A minibinder for peptide deformylase

The starting design was a 74-residue minibinder with an N-terminal loop leading into helices, and it had no reliably predicted position on its target, peptide deformylase from Pseudochelatococcus lubricantis. All structures and changes in binding described here were computed, not measured.

Target sequence: MTAFQGNPHLKRHSAVRRKILKIPDTRLRMVSKPQVSFNKELQQLAADMAETMYAAKGIGLAAPQIGVDRRVIVADVSDSQDSLHVLVNPVIVDRGGSASIGEGCLSIPNAYAKVNRSAWVTVGGCDANGSHIEVSADGMLAMVLQHEIDHLDGILFFDHLAERTQRALGLTDAVRQMR

Starting design: NGMFSFQYQLEDNDNAEEIIVRILDSLLELLKESDDPDERKRVSDIIEMYRYFLGEVGFEESQEKYKKKFEELQ

Each design was made from and compared with the incumbent, the best design up to that point.

1. M49P put proline in the binder's second helix, replacing a methionine with no assignable contacts. The modelled interface was essentially unchanged. The binder's placement remained uncertain, and the mutation was not kept.

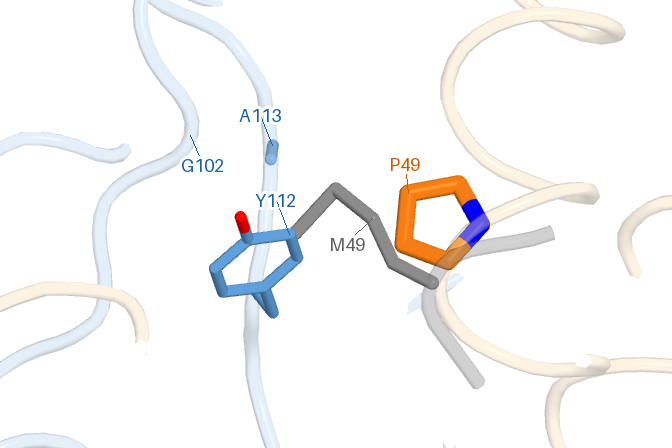
M49P near target Gly102, Tyr112 and Ala113, with the old side chain gray, the new one orange and target residues blue. Each close-up shows one of several predicted models, with close polar atoms joined by dashes; the discussion ignores those that don't recur across predictions.

2. Y8V shrank an aromatic residue in the binder's loop, and E39Q neutralized a charge in its second helix; neither original residue had defined partners. The modelled interface deteriorated. With no dependable pose, the loss could not be traced to a contact or to either mutation.

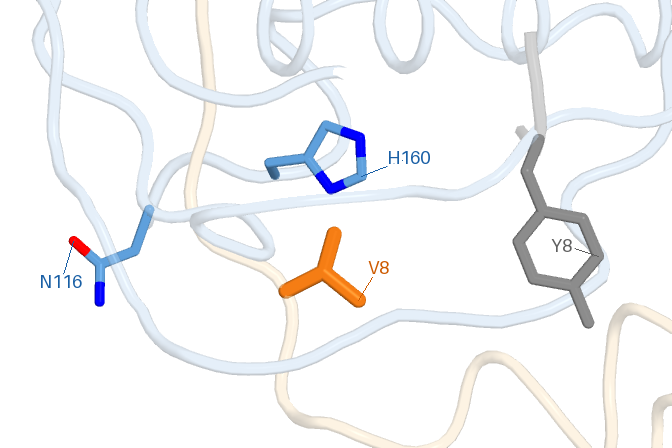
Y8V near target Asn116 and His160, with the old binder laid onto the new pose.

3. Q7F exchanged a polar loop residue of unknown contacts for an aromatic one. The modelled interface stayed much the same. Phe7 found no lasting partner on the target and was not retained.

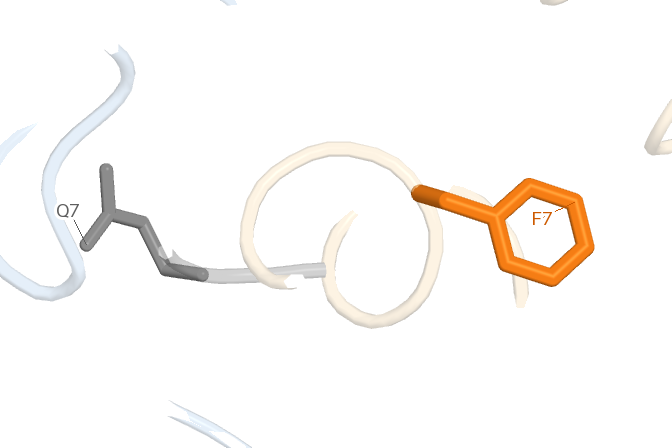
Q7F, with the old binder laid onto the new pose and no target residue close enough to draw.

4. M49Y replaced the binder's still unplaced Met49 with tyrosine. This made little difference to the modelled interface. The pose remained unresolved, and the starting design stayed the incumbent.

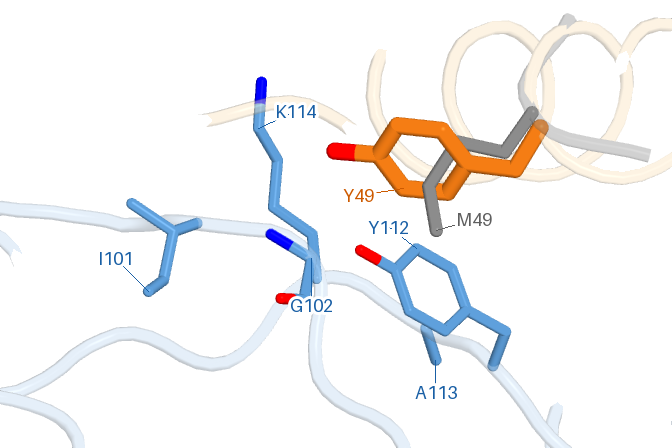
M49Y near target Ile101, Gly102, Tyr112, Ala113 and Lys114.

5. I23M in the first helix accompanied D45P in the second, both at sites without established contacts. The modelled interface deteriorated, and no clear pose emerged. Proline may have disturbed the helix, but its effect was not isolated.

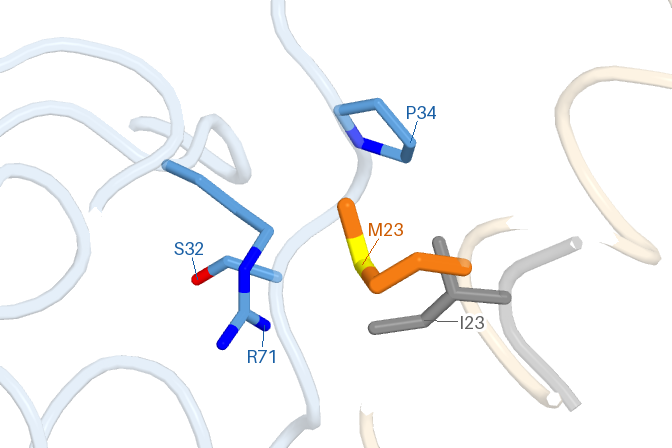
I23M near target Ser32, Pro34 and Arg71, with the old binder laid onto the new pose.

6. F6H substituted a smaller, more polar ring for a loop phenylalanine whose partners were undefined. The modelled interface deteriorated. Lost hydrophobic surface was a plausible cause, although the pose was too uncertain to show it.

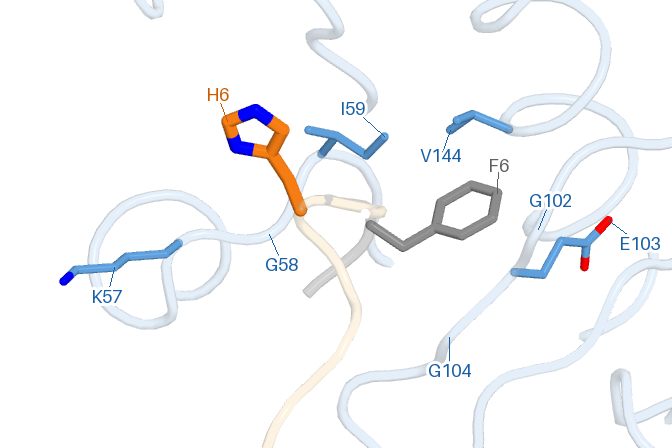
F6H near target Ile59, Glu103, Gly104 and Val144.

7. R42Y replaced a flexible, charged residue of the second helix, also without defined contacts, with tyrosine. The modelled interface improved greatly, and this design became the incumbent. Tyr42 lay against target Lys114 and Thr165 and hydrogen-bonded to the Lys114 backbone. A rigid ring tipped with a hydroxyl probably supplied an anchor that settled the binder in place.

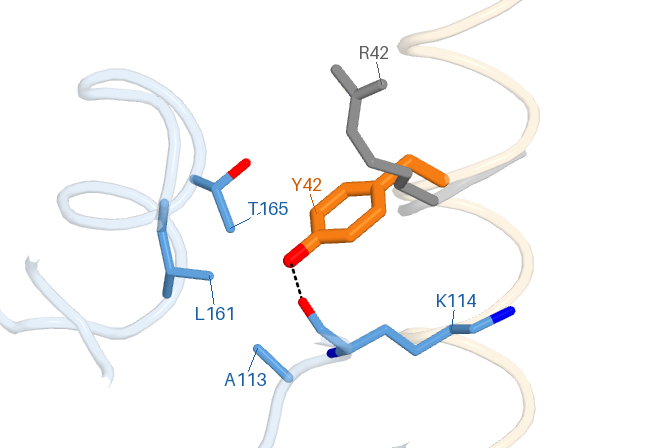
R42Y near target Ala113, Lys114, Leu161 and Thr165.

8. F53L removed a second-helix ring that rested on target Tyr112. The modelled interface held about level, and the incumbent stood. Leu53 made no persistent contact, but the binder shifted: its Phe6 traded target Asn110 for Glu103, Tyr8 left target Lys57, and Leu27 and Met49 reached target Leu169 and Ala113, respectively. Gains and losses apparently cancelled.

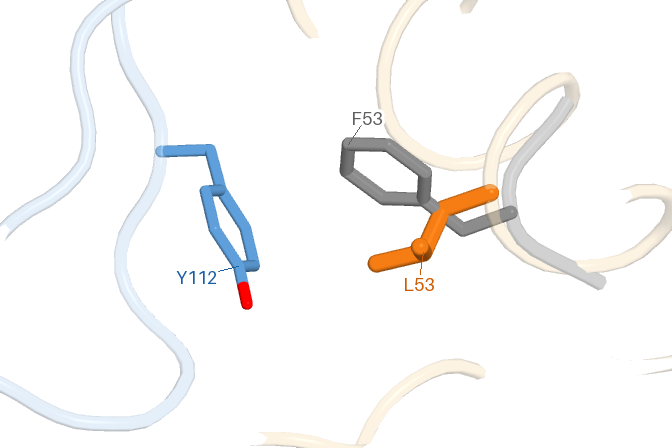
F53L beside target Tyr112.

9. I23F enlarged a first-helix residue that touched target Asn110. The modelled interface deteriorated. Phe23 kept that contact and, like binder Leu27, reached target Leu169, so the contacts alone did not explain the decline.

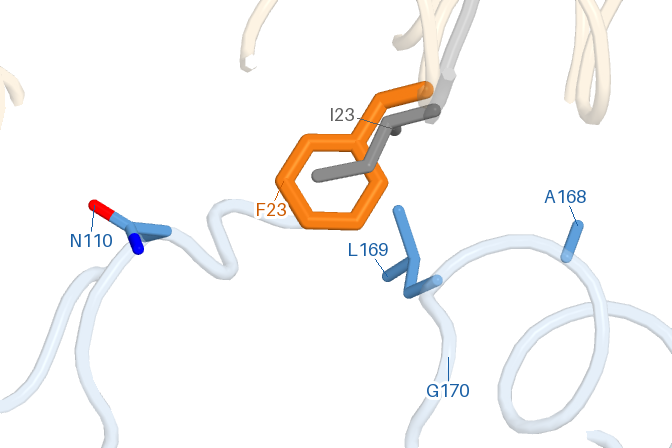
I23F near target Asn110, Ala168, Leu169 and Gly170.

10. F4W and Q7N altered the binder's loop, where Phe4 grazed target Gly104 and Gln7 had no stable partner. The modelled interface improved, and both mutations were carried forward. In a shifted pose, Trp4 only brushed target Tyr112, whereas Asn7 hydrogen-bonded to the backbone of target Ile59 and Gly60, paired its own backbone with that of Cys105, and nestled against Cys105 and Leu106. Binder Phe6 moved from target Asn110 onto Ile59, Ile101 and Glu103. The shorter amide may have matched the target's exposed backbone better, although neither mutation was tested alone.

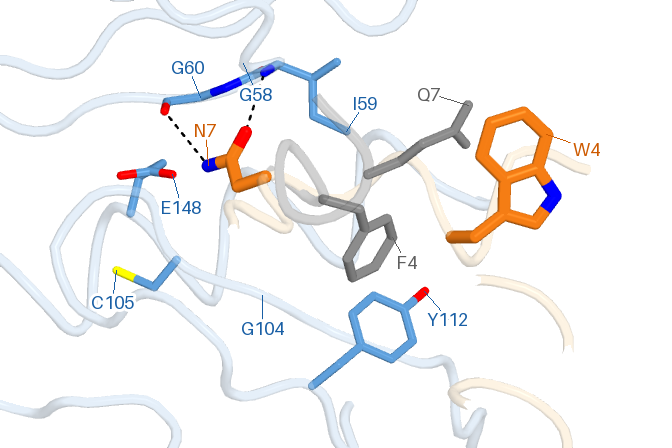
Q7N and F4W near target Ile59, Gly60, Gly104, Cys105 and Tyr112, with the old binder laid onto the new pose.

11. Y42F removed the hydroxyl from the tyrosine that lay on target Lys114 and Thr165 and bonded to the Lys114 backbone. The modelled interface deteriorated sharply. Phe42 preserved the packing and added target Leu161, but the hydrogen bond vanished, as did one between binder Glu11 and target Asn110. The anchor therefore seemed to depend on its hydroxyl, for which extra nonpolar contact was no substitute.

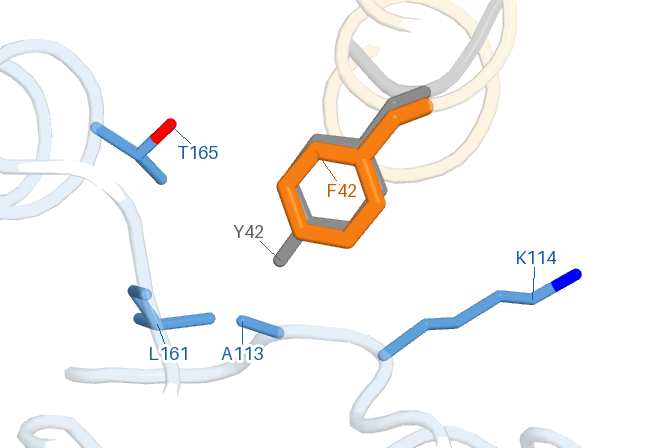
Y42F near target Ala113, Lys114, Leu161 and Thr165.

12. I23R placed a long, charged side chain where isoleucine met target Asn110. The modelled interface deteriorated, even though Arg23 hydrogen-bonded to the backbones of target Asn110 and Leu169 and leaned on the latter. Since designs with methionine and phenylalanine here had also lost ground, the site may have preferred a compact, branched residue.

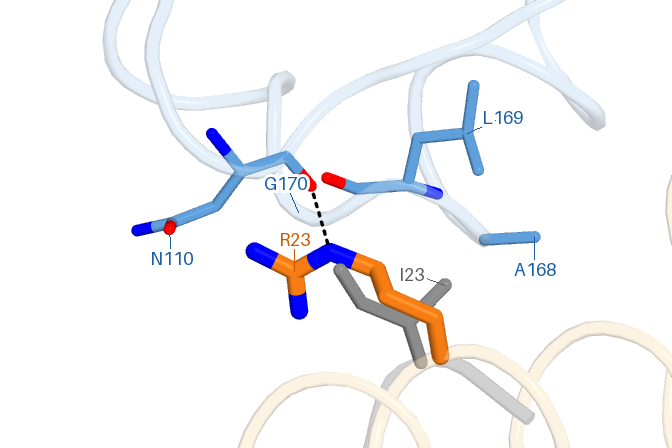
I23R near target Asn110, Ala168, Leu169 and Gly170.

13. F6N and L10D made two hydrophobic loop residues polar. Phe6 had sat among target Ile59, Ile101, Glu103, Met140, Met143, Val144 and His147, its backbone bonded to that of Gly104, while Leu10 had skimmed target Pro109 and Asn110. A large deterioration of the modelled interface followed. Asn6 merely grazed target Lys57, Asp10 held no contact, and binder Asn7 lost its hydrogen bonds to target Ile59, Gly60 and Cys105. Emptying a largely hydrophobic pocket was the likeliest cause, but L10D may have contributed.

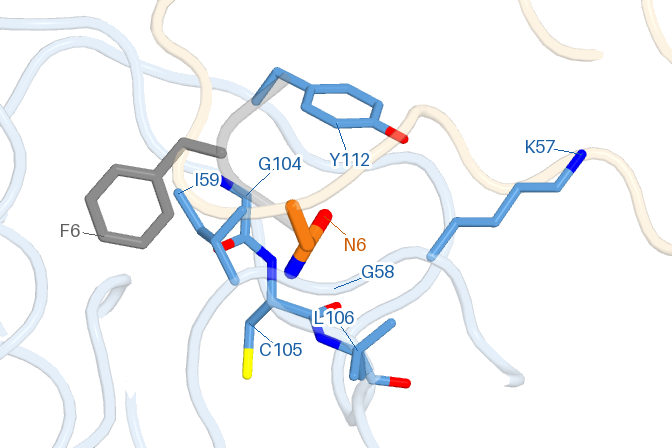
F6N near target Lys57, Ile59, Gly104 and Cys105.

14. N1V changed the binder's first residue, which had no regular contact with the target. The modelled interface was about the same, and the mutation was dropped. Val1 was equally unengaged, which probably explained the indifference.

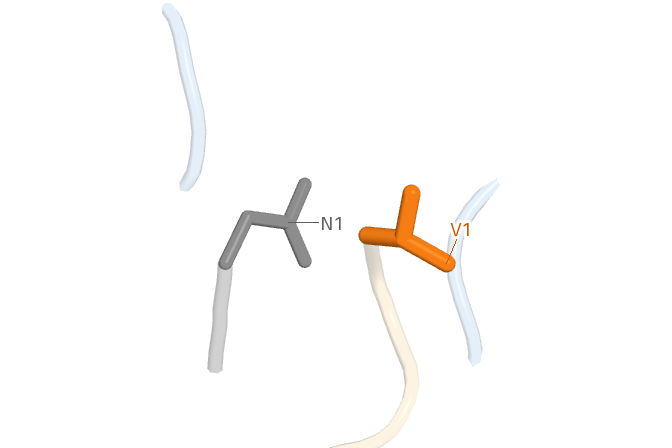
N1V, with the old binder laid onto the new pose and no target residue close enough to draw.

15. Y8F took the hydroxyl from a loop tyrosine lying against target Asn110, Ala111 and Tyr112. The modelled interface improved, giving a new incumbent. Phe8 kept the same partners, and binder Glu11 gained packing against target Asn110. Unlike that of Tyr42, this hydroxyl had formed no hydrogen bond with the target, so its removal may have made the ring easier to bury.

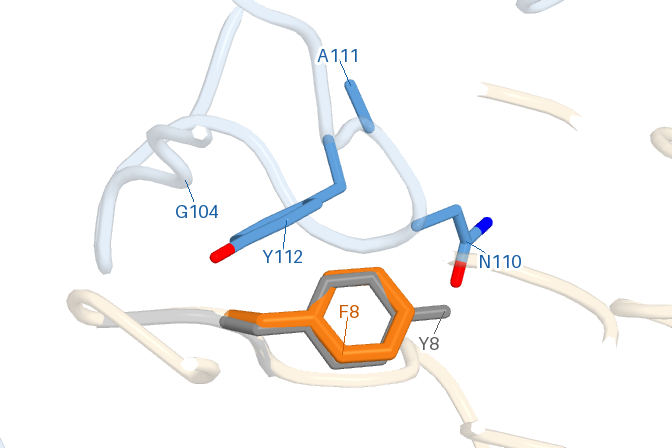
Y8F near target Gly104, Asn110, Ala111 and Tyr112.

16. N7F replaced the loop asparagine bonded to target Ile59, Gly60 and Cys105, and Y42E replaced the helical tyrosine bonded to target Lys114. The modelled interface deteriorated. The pose shifted, Phe7 only brushed target Lys57, and binder Phe6 lost its hold on target Ile101, Glu103 and Gly104. Glu42 left Lys114 but hydrogen-bonded to target Thr165 and the Ala162 backbone, perhaps in partial compensation. The effects of the two mutations could not be separated.

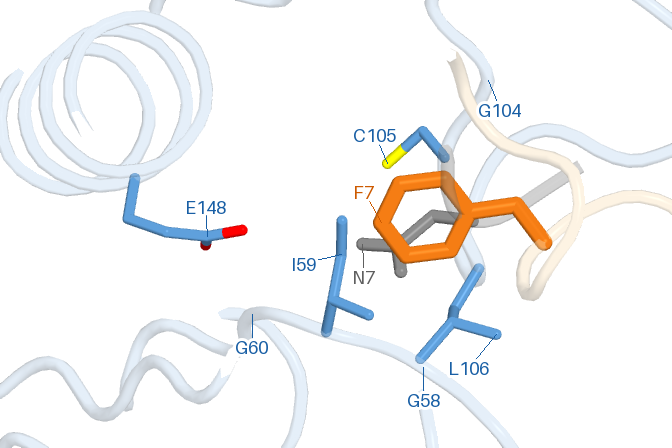
N7F near target Ile59, Gly60, Cys105 and Leu106.

17. L10K put a positive charge in place of the loop leucine that lightly touched target Pro109 and Asn110. The modelled interface deteriorated. Lys10 found no steady partner, and in a shifted pose binder Trp4 took over target Ile101 and Glu103 from Phe6. Together with the L10D design, this suggested that leucine helped position the loop despite its slight contact.

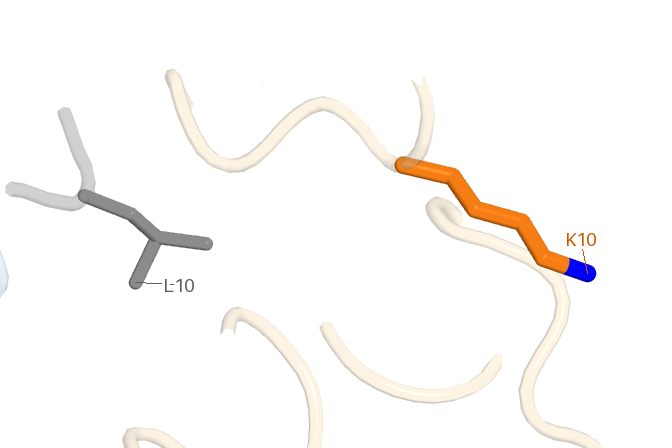
L10K, with the old binder laid onto the new pose and no target residue close enough to draw.

The best design overall was design 15, carrying F4W, Q7N, Y8F and R42Y. Its modelled interface was greatly improved over the start and was predicted with confidence.

Final design: NGMWSFNFQLEDNDNAEEIIVRILDSLLELLKESDDPDERKYVSDIIEMYRYFLGEVGFEESQEKYKKKFEELQ

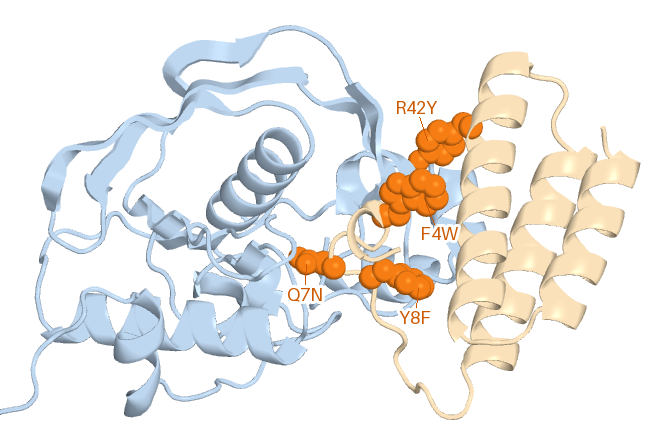
The final complex, with the target pale blue, the binder pale orange and side chains that differ from the start as orange spheres.

The predictions favored a binder that combined a fitted loop with a helical anchor, both hydrogen-bonded to the target's backbone. In the loop, they favored phenylalanine at position 6 for the pocket around target Ile101, Met143 and Val144, a short amide at 7 for the backbone of target Ile59 and Gly60, and an aromatic ring without a hydroxyl at 8, against target Asn110 to Tyr112. Tryptophan at 4 had no demonstrated benefit of its own. On the second helix, they favored tyrosine at 42, with its hydroxyl reaching the backbone of target Lys114. Supporting contacts, not tested individually, included salt bridges from binder Glu39 to target Arg164 and from binder Asp45 to target Lys114, and hydrogen bonds from binder Tyr50 to the backbone of target Asn110 and Tyr112.

The predictions disfavored designs with polar residues at 6, charges at 10, side chains larger than isoleucine at 23, or no tyrosine at 42, while the mutations tried at 1, 49 and 53 mattered little.